User: The target here is a histidine kinase from Sediminicola, or perhaps one domain of it, a member of a protein family that passes on signals by transferring phosphate. The binder is a nanobody. Both chains are numbered sequentially from their first residue, so antibody numbering schemes don't apply.
Target sequence: MKEVPHLNYIRELSGGDEVLEKKFIALIKNEFPIEKEIYLENLEDKKYKDTRQMVQKLKPKLNFLGLQEGYRLALRYEEDLQYEDPKLQKEFLEILERIESYINTL
Starting binder sequence: QVQLVESGGGLVQAGGSLRLSCAASRSDVFIITMGWYRQAPGKQRELVADISVPGIPNYADSVKGRFTIARDNAKNTAYLQMNSLKPEDTAVYYCNAWVVGDSFGYLWGQGTQVTVSS

Predicted starting complex, target first:
Amino acid sequence: MKEVPHLNYIRELSGGDEVLEKKFIALIKNEFPIEKEIYLENLEDKKYKDTRQMVQKLKPKLNFLGLQEGYRLALRYEEDLQYEDPKLQKEFLEILERIESYINTL
Amino acid sequence: QVQLVESGGGLVQAGGSLRLSCAASRSDVFIITMGWYRQAPGKQRELVADISVPGIPNYADSVKGRFTIARDNAKNTAYLQMNSLKPEDTAVYYCNAWVVGDSFGYLWGQGTQVTVSS
Repeated sequence: MKEVPHLNYIRELSGGDEVLEKKFIALIKNEFPIEKEIYLENLEDKKYKDTRQMVQKLKPKLNFLGLQEGYRLALRYEEDLQYEDPKLQKEFLEILERIESYINTL
Repeated sequence: QVQLVESGGGLVQAGGSLRLSCAASRSDVFIITMGWYRQAPGKQRELVADISVPGIPNYADSVKGRFTIARDNAKNTAYLQMNSLKPEDTAVYYCNAWVVGDSFGYLWGQGTQVTVSS
């Protein structure tokens, strides 16, 4: 993956309202680490139905942070997990780590 | 406070077309994505298509080239044009929106039956 997270979507939705922008960023910073931890636990335990549910919760944040290719990968990964196939887990983890590093700078 | 109002659907012969629409009511939340999932009897709900605020669409592999999703941001409405319909497209189609206000959340429509006869 060559794309990087950014705030362009958040700023567009905020319409230049810095208070609203900060609110959206805070919501991501509050939810993402917890969701990532639960995702990893479910994947490690091979609970693919639960893993899929966590991908469903995480994927909108990829879109919101401008990761369009990552969002498409998450859609394919979600479909694969429906059939208990975690073949995209490495690629998805790389995306999550990129998001984590990014939101820590915010 | 935000509700998704769906329209369209129905019975059509294989090879035919249908157009679904989904409108968000007046809203104090921001709509990040809108789209459709579908669920056939005895199957899991699966993504069909969605579209983001900038208008970037995503499609399930099973519908690529046959379905087109579009969004009218001024009306908070998404449209799903379904062409070259096949019997395997038969399902209840649920409009879905990912939103943000005081928190993140998903909104779901009531569902619209699409039946494709052979």
What does the binding site look like?

Reply: It is a helical surface. The target's Leu13, Leu20, Phe24, Leu27, Ile28 and Phe64 offer greasy contacts, while Lys23, Lys59, Lys61, Glu31 and Arg72 add charge, and Tyr71 and Leu75 lie at the site too. In the starting model, the binder's CDR1 and CDR3 cover much of the greasy part, and CDR2 reaches Tyr9, Gln68, Tyr71, Arg72 and Leu75. The structures are computed, and every change in binding is a prediction, not a measurement. Whether any of these designs really binds is unknown.

User: Round 1 is I31M, in CDR1. The binder's Ile31 only grazes the target's Leu13. Should I expect I31M to boost binding?

Reply: No, expect a decline; the variant is predicted to bind less well, so the template stays as it is. Met31 finds no lasting contact of its own. Elsewhere, the binder's Gln44, Leu47 and Ile56 lose their contacts with Gln82, Leu75 and Gln68. Why a change at such a marginal position would do this is not clear from the contacts.

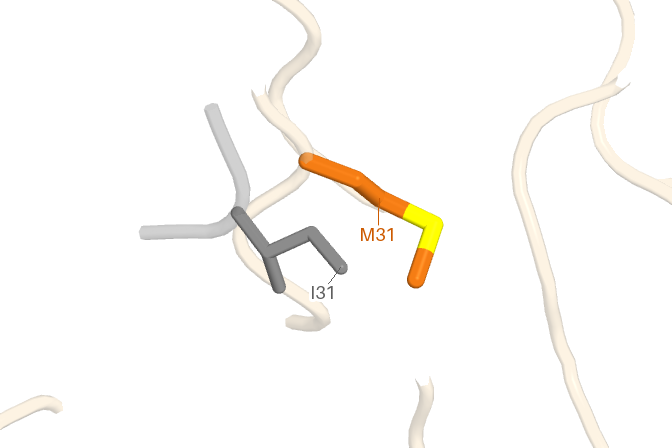
Close-up of I31M, with the old side chain in gray and the new one in orange; target residues would be blue, but none is close enough to be drawn. In every panel, a dashed line is a polar contact in that particular model; the text goes by what most predictions agree on, which may be fewer bonds.

User: Round 2 is D50S, in CDR2. Asp50 hydrogen-bonds to the target's Tyr71 and rests against it. Pick the right word for the D50S variant's binding: stronger or weaker?

Reply: Weaker, and by a large margin in the prediction. The template keeps Asp50. With Ser50 the model no longer settles on a clear placement of the binder. Serine is shorter and carries no charge, so it probably cannot replace aspartate's hold on Tyr71.

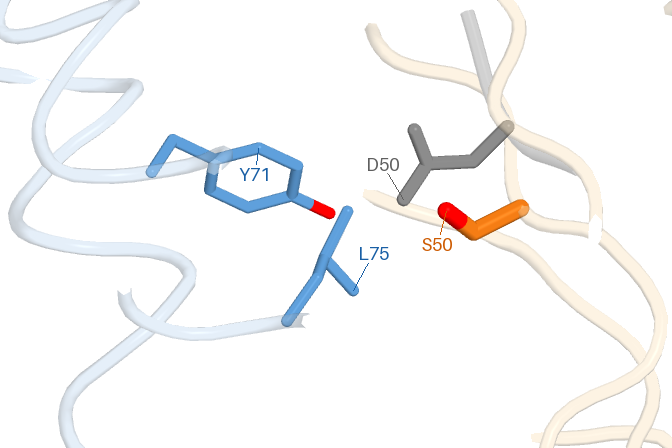
Close-up of D50S, with the target's Tyr71 and Leu75 drawn.

User: Round 3 pairs P54I in CDR2 with V100I in CDR3. Pro54 touches the target's Tyr9, and Val100 touches Phe24. Is the pair expected to be affinity-enhancing or affinity-reducing?

Reply: Expected to be reducing, and strongly so. The template is unchanged. Neither Ile54 nor Ile100 can be assigned reliable contacts, because the predicted complex loses its definition. Isoleucine is bulkier than valine and shaped unlike proline, so either site could be the problem, and this round cannot say which.

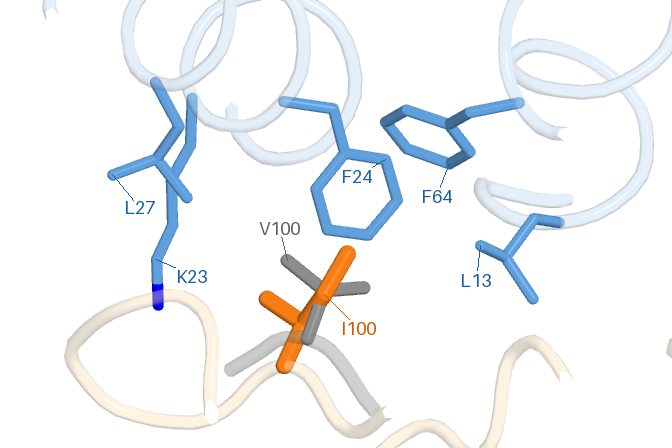
Close-up of V100I, with the target's Leu13, Lys23, Phe24, Leu27 and Phe64 drawn.

User: Round 4 combines D50S with Y106R in CDR3. Asp50 holds Tyr71 as before, while the side chain of Tyr106 hydrogen-bonds to the backbone of the target's Gln56 and touches Pro60. Does the binder bind the target better with D50S and Y106R?

Reply: No, much worse, according to the prediction, and neither substitution is kept. Once again no trustworthy arrangement emerges. D50S alone already had this effect, so the loss of Asp50 is a sufficient explanation, and what Arg106 adds or takes away stays unknown.

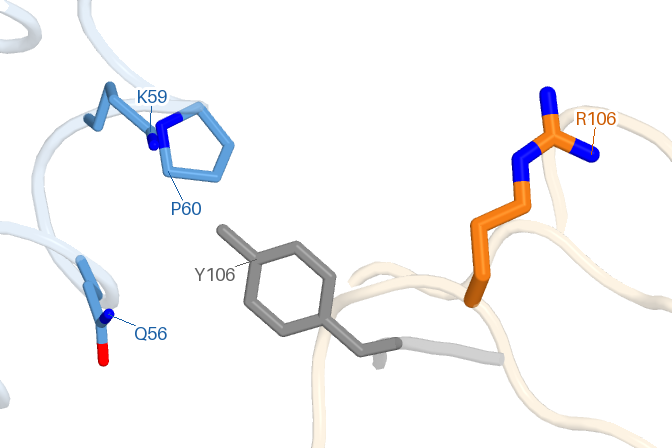
Close-up of Y106R, with the target's Gln56, Lys59 and Pro60 drawn.

User: Round 5 is F30H, in CDR1. Phe30 sits against the target's Leu13, Leu20 and Phe24. Should I expect F30H to boost binding?

Reply: Yes, a boost is likely, and His30 joins the template. Histidine is predicted to touch the same three residues, perhaps because it also has a flat aromatic ring. Nearby, Ile32 and Thr33 gain contact with the target's Asn63, and Val53 with Glu12, while Tyr106 loses its contacts with Gln56 and Pro60. The contacts at position 30 itself don't explain the gain.

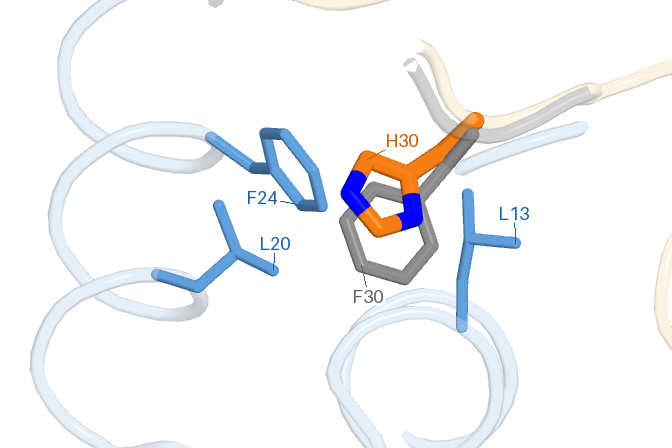
Close-up of F30H, with the target's Leu13, Leu20 and Phe24 drawn.

User: Round 6 is T33L, in CDR1. In the current template, Thr33 touches the target's Asn63. Pick the right word for the T33L variant's binding: stronger or weaker?

Reply: Stronger, by prediction, so Leu33 is carried forward with His30. Leu33 keeps Asn63 and adds Pro60 and Tyr71. Its larger, greasier side chain likely covers more of this surface than threonine did. Trp98 also picks up Lys61 and Phe64, and Tyr106 regains its hydrogen bond to the Gln56 backbone, though Ile32 gives up Asn63 and Val100 gives up Phe64.

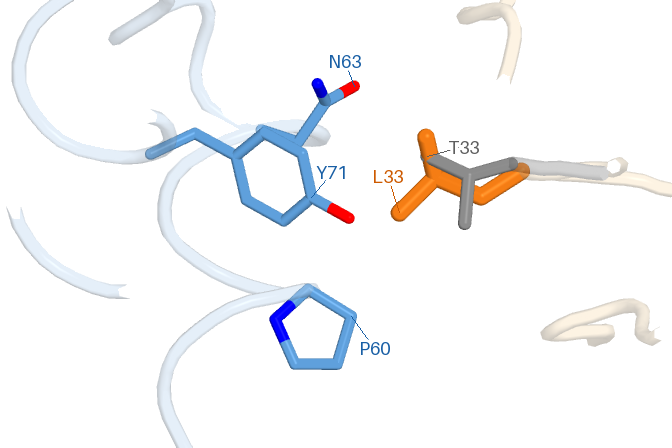
Close-up of T33L, with the target's Pro60, Asn63 and Tyr71 drawn.

User: Round 7 is S52R, in CDR2. Ser52 makes only marginal contact with the target's Tyr9, Asn63 and Gln68. Is S52R expected to be affinity-enhancing or affinity-reducing?

Reply: Expected to be reducing, by a wide margin, so Ser52 remains. The binder shifts on the target, and Arg52 gets no more than a light touch on Tyr71. The move costs Leu33 its contacts with Pro60 and Asn63, and His30 its contact with Leu13. A long, charged side chain is probably too large for this spot.

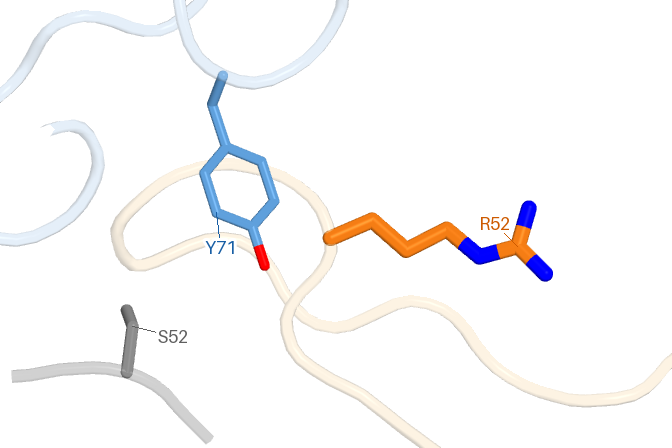
Close-up of S52R, with the old binder laid onto the new pose and the target's Tyr71 drawn.

User: Round 8 is I32M, in CDR1. Ile32 presses on the target's Phe64. Does the binder bind the target better with I32M?

Reply: No, far worse in the prediction, and Ile32 stays in the template. The model cannot place the Met32 variant with any certainty. Both side chains are greasy, so lost greasiness is an unlikely cause; methionine's longer, more flexible shape may suit the site less well.

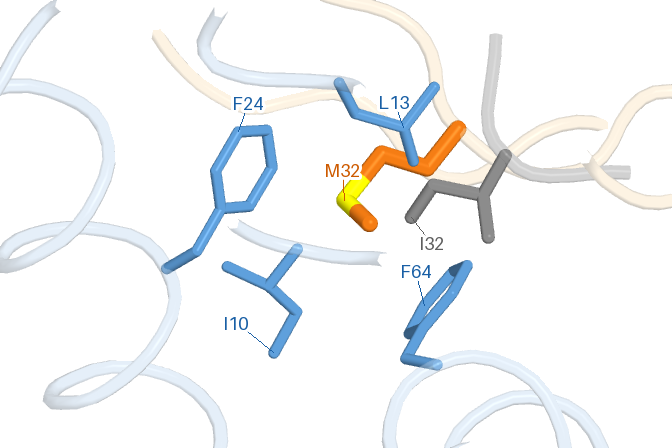
Close-up of I32M, with the target's Ile10, Leu13, Phe24 and Phe64 drawn.

User: Round 9 pairs H30Q in CDR1 with V53L in CDR2. His30 touches the target's Leu13, Leu20 and Phe24, and Val53 touches Tyr9, Glu12 and Leu13. Should I expect the pair to boost binding?

Reply: No, expect a steep decline in predicted binding. The template keeps His30 and Val53. The complex has no dependable pose, so there are no new contacts to read. Glutamine lacks an aromatic ring and leucine is larger than valine; either could contribute, but the two changes were not separated.

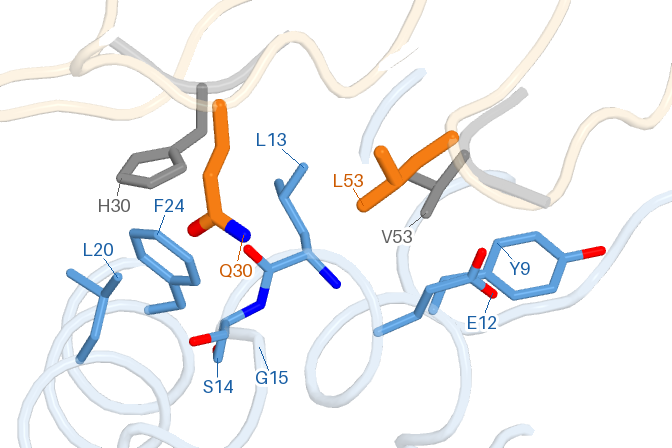
Close-up of V53L and H30Q, laid onto the earlier design's pose, with the target's Tyr9, Glu12, Leu13, Ser14, Gly15, Leu20 and Phe24 drawn.

User: Round 10 is P54Y, in CDR2. Pro54 touches the target's Tyr9. Pick the right word for the P54Y variant's binding: stronger or weaker?

Reply: Weaker, with a large predicted loss, so Pro54 is retained. Tyr54 has no contacts that can be relied on. Tyrosine is much bigger than proline, and crowding is a plausible reason.

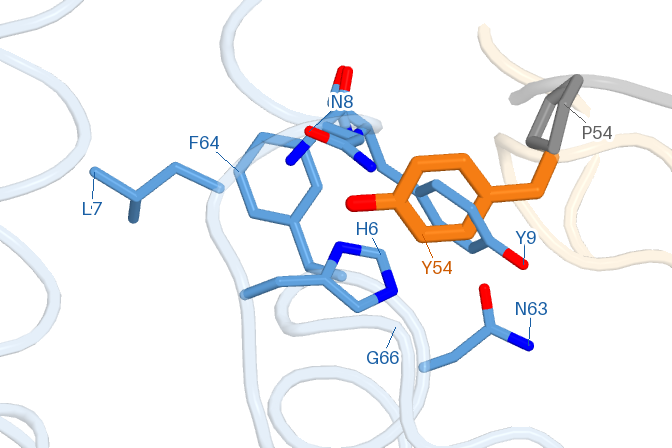
Close-up of P54Y, laid onto the earlier design's pose, with the target's His6, Leu7, Asn8, Tyr9, Asn63, Phe64 and Gly66 drawn.

User: Round 11 is H30W, in CDR1. His30 still touches Leu13, Leu20 and Phe24. Is H30W expected to be affinity-enhancing or affinity-reducing?

Reply: Expected to be reducing, again severely. The template holds on to His30. Trp30 leaves the predicted complex without a well-defined arrangement. Tryptophan is aromatic too, but larger than histidine or phenylalanine, so size is the likelier obstacle.

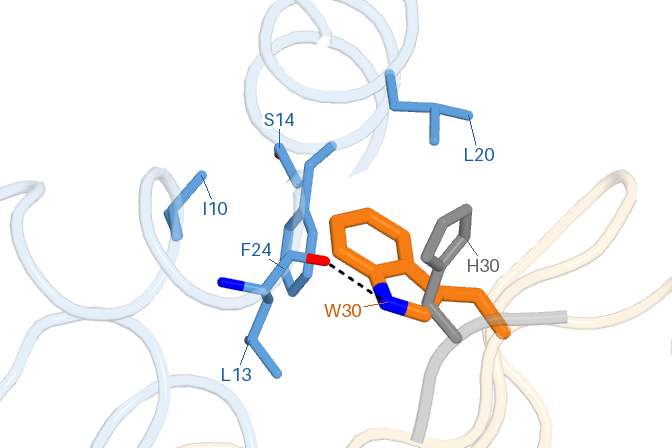
Close-up of H30W, with the target's Ile10, Leu13, Ser14, Leu20 and Phe24 drawn.

User: Round 12 pairs N58I in CDR2 with D102E in CDR3. Asn58 hydrogen-bonds to the target's Arg72, and Asp102 forms a salt bridge with Lys23. Does the binder bind the target better with both?

Reply: No, much worse as modelled, and neither change is adopted. Ile58 touches Leu75 instead of bonding to Arg72, and Glu102 finds no stable partner, although it keeps the negative charge. The binder also shifts, and His30 loses Leu13 and Phe24. Both polar links disappear together, so the blame cannot be divided.

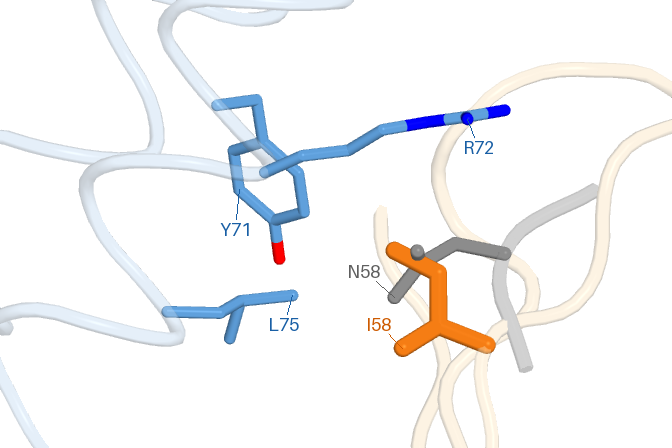
Close-up of N58I, with the target's Tyr71, Arg72 and Leu75 drawn.

User: Round 13 pairs S52N in CDR2 with G101L in CDR3. Ser52 barely reaches Tyr9, Asn63 and Gln68, while the backbone of Gly101 hydrogen-bonds to the target's Lys23. Should I expect the pair to boost binding?

Reply: Yes, a boost is likely, and the template takes on both Asn52 and Leu101. Asn52 now hydrogen-bonds to Asn63 and Gln68, a good match between polar groups. Leu101 keeps the backbone bond to Lys23, though Asp102 loses its salt bridge there. The new bonds may account for the predicted gain, but Leu101's share is unknown.

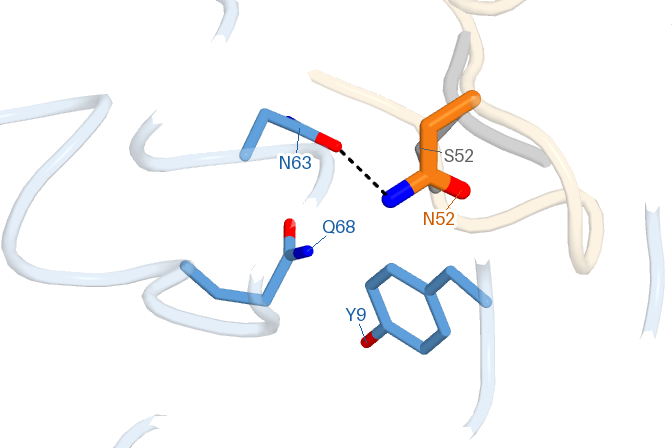
Close-up of S52N, with the target's Tyr9, Asn63 and Gln68 drawn.

User: Round 14 is N58Y, in CDR2. Asn58 hydrogen-bonds to Arg72. Pick the right word for the N58Y variant's binding: stronger or weaker?

Reply: Neither; the two are predicted to be about equal, and the template keeps Asn58. Tyr58 gives up the bond to Arg72 and touches Leu75 instead. One contact seems to make up for the other.

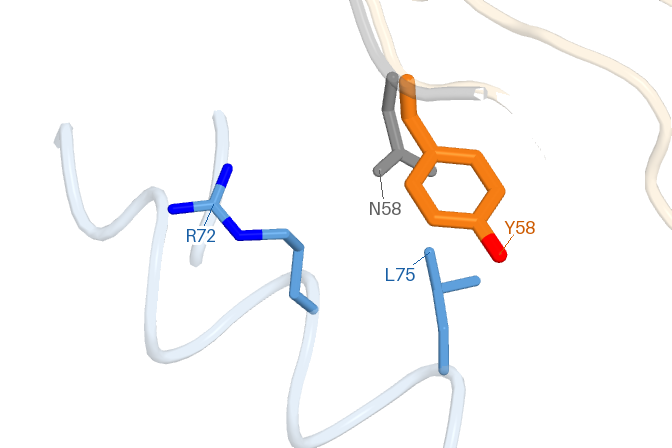
Close-up of N58Y, with the target's Arg72 and Leu75 drawn.

User: Round 15 is Y106S, in CDR3. The side chain of Tyr106 hydrogen-bonds to the Gln56 backbone and touches Gln56 and Pro60. Is Y106S expected to be affinity-enhancing or affinity-reducing?

Reply: Expected to be neither, so Tyr106 stays. Ser106 is too small to keep those contacts and makes no lasting ones. Trp98 also loses Lys61 and Phe64, while Val53 gains Phe64. Tyr106 therefore seems to add little to the predicted binding, despite its contacts.

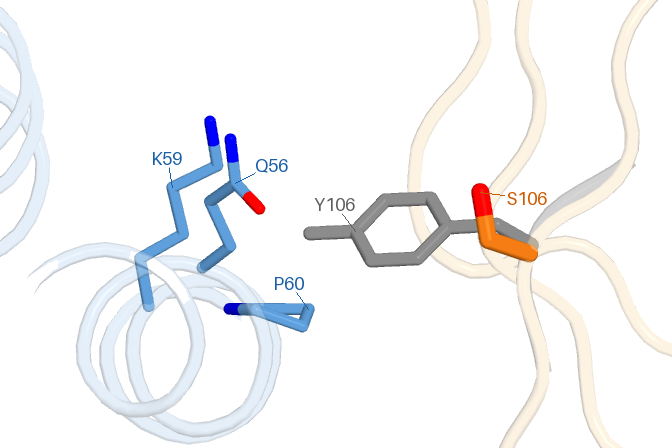
Close-up of Y106S, with the target's Gln56, Lys59 and Pro60 drawn.

User: Round 16 is F104K, in CDR3. Phe104 lies against the target's Leu27, Ile28, Glu31, Lys61 and Phe64. Does the binder bind the target better with F104K?

Reply: No, worse, the prediction says, and Phe104 is kept. Lys104 holds none of those contacts. Trp98 loses Lys61 and Phe64 as well, and Leu101 loses its backbone bond to Lys23. A charged side chain is probably a poor replacement for an aromatic one on this largely greasy patch.

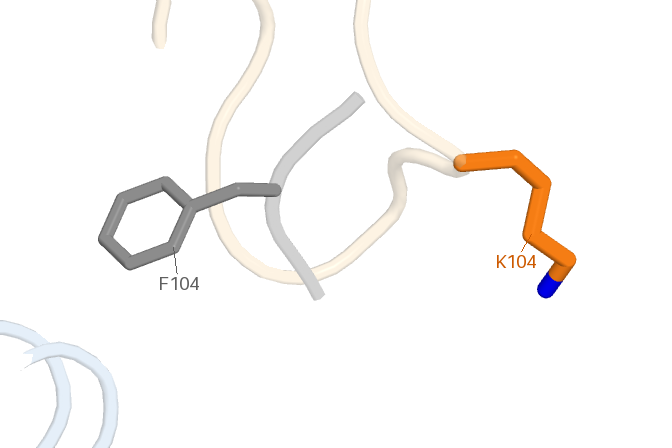
Close-up of F104K, with the old binder laid onto the new pose; no target residue is close enough to be drawn.

User: Round 17 is F104Y, at the same position, where Phe104 makes those same five contacts. Should I expect F104Y to boost binding?

Reply: No, expect no real change in predicted binding; the template keeps Phe104. Tyr104 still touches Leu27, Ile28, Glu31 and Phe64, and its side chain gains a hydrogen bond to the backbone of Phe24. Its own backbone also bonds to Glu31, but contact with Lys61 goes. Tyrosine keeps the aromatic ring, which probably explains why little is lost.

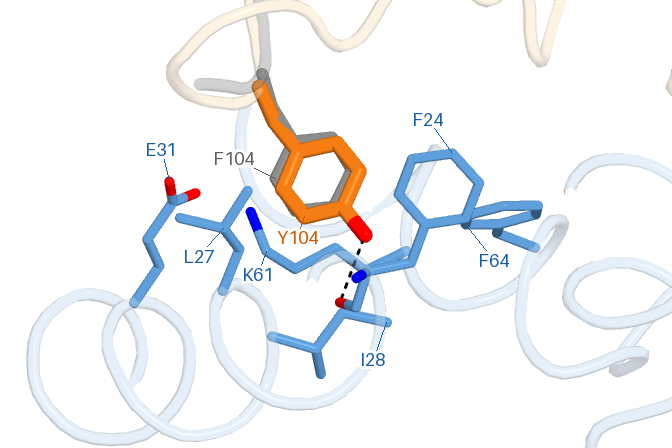
Close-up of F104Y, with the target's Phe24, Leu27, Ile28, Glu31, Lys61 and Phe64 drawn.

User: Which design is the best overall, then?

Reply: The template as it stood after round 13, which carries F30H, T33L, S52N and G101L. It is predicted to bind far better than the starting design.
Final binder sequence: QVQLVESGGGLVQAGGSLRLSCAASRSDVHIILMGWYRQAPGKQRELVADINVPGIPNYADSVKGRFTIARDNAKNTAYLQMNSLKPEDTAVYYCNAWVVLDSFGYLWGQGTQVTVSS

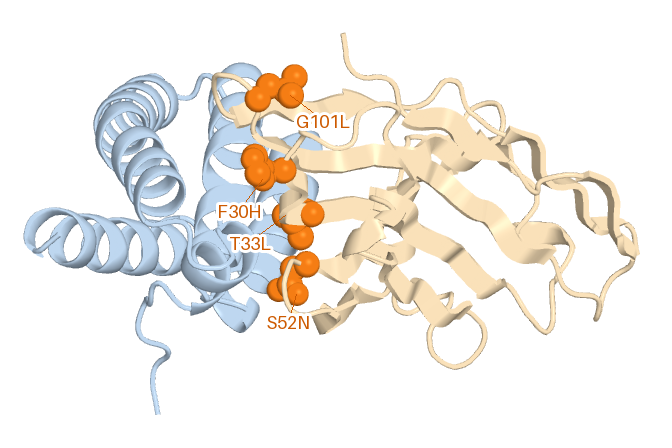
The whole final complex, with the target in pale blue, the binder in pale orange, and the side chains that differ from the start shown as orange spheres.

User: What does this target want from a binder?

Reply: The predictions favor a snug CDR1 and CDR3 over the greasy helical surface, with a compact, polar CDR2 beside them. At position 30, an aromatic ring of modest size suits Leu13, Leu20 and Phe24: histidine is favored over phenylalanine, and tryptophan looks too large. Glutamine also fared badly there, but only alongside V53L. Position 32 favors isoleucine over methionine against Phe64, and position 33 favors leucine, which reaches Pro60, Asn63 and Tyr71.

In CDR2, keep Asp50 for Tyr71. Position 52 seems to want a small polar side chain: asparagine came out ahead, though together with G101L, while arginine displaced the binder. Keep Pro54 near Tyr9, since tyrosine there is predicted to be very costly. Position 58 is more tolerant, with asparagine and tyrosine about equal; isoleucine was tried only alongside D102E.

In CDR3, position 104 needs an aromatic side chain over Leu27, Ile28 and Phe64. Phenylalanine and tyrosine serve about equally well, and lysine should be avoided. Tyr106 looks replaceable, at least by serine. Asp102's salt bridge with Lys23 may not be essential, since the best design lacks it. Val100 was changed only together with Pro54, and Trp98 was never changed, so their importance rests on contacts alone.

The broader lesson is that filling a contact gap with a side chain of the right size and polarity can help, as Leu33 suggests, while added bulk or charge in a tight spot can cost the whole predicted pose.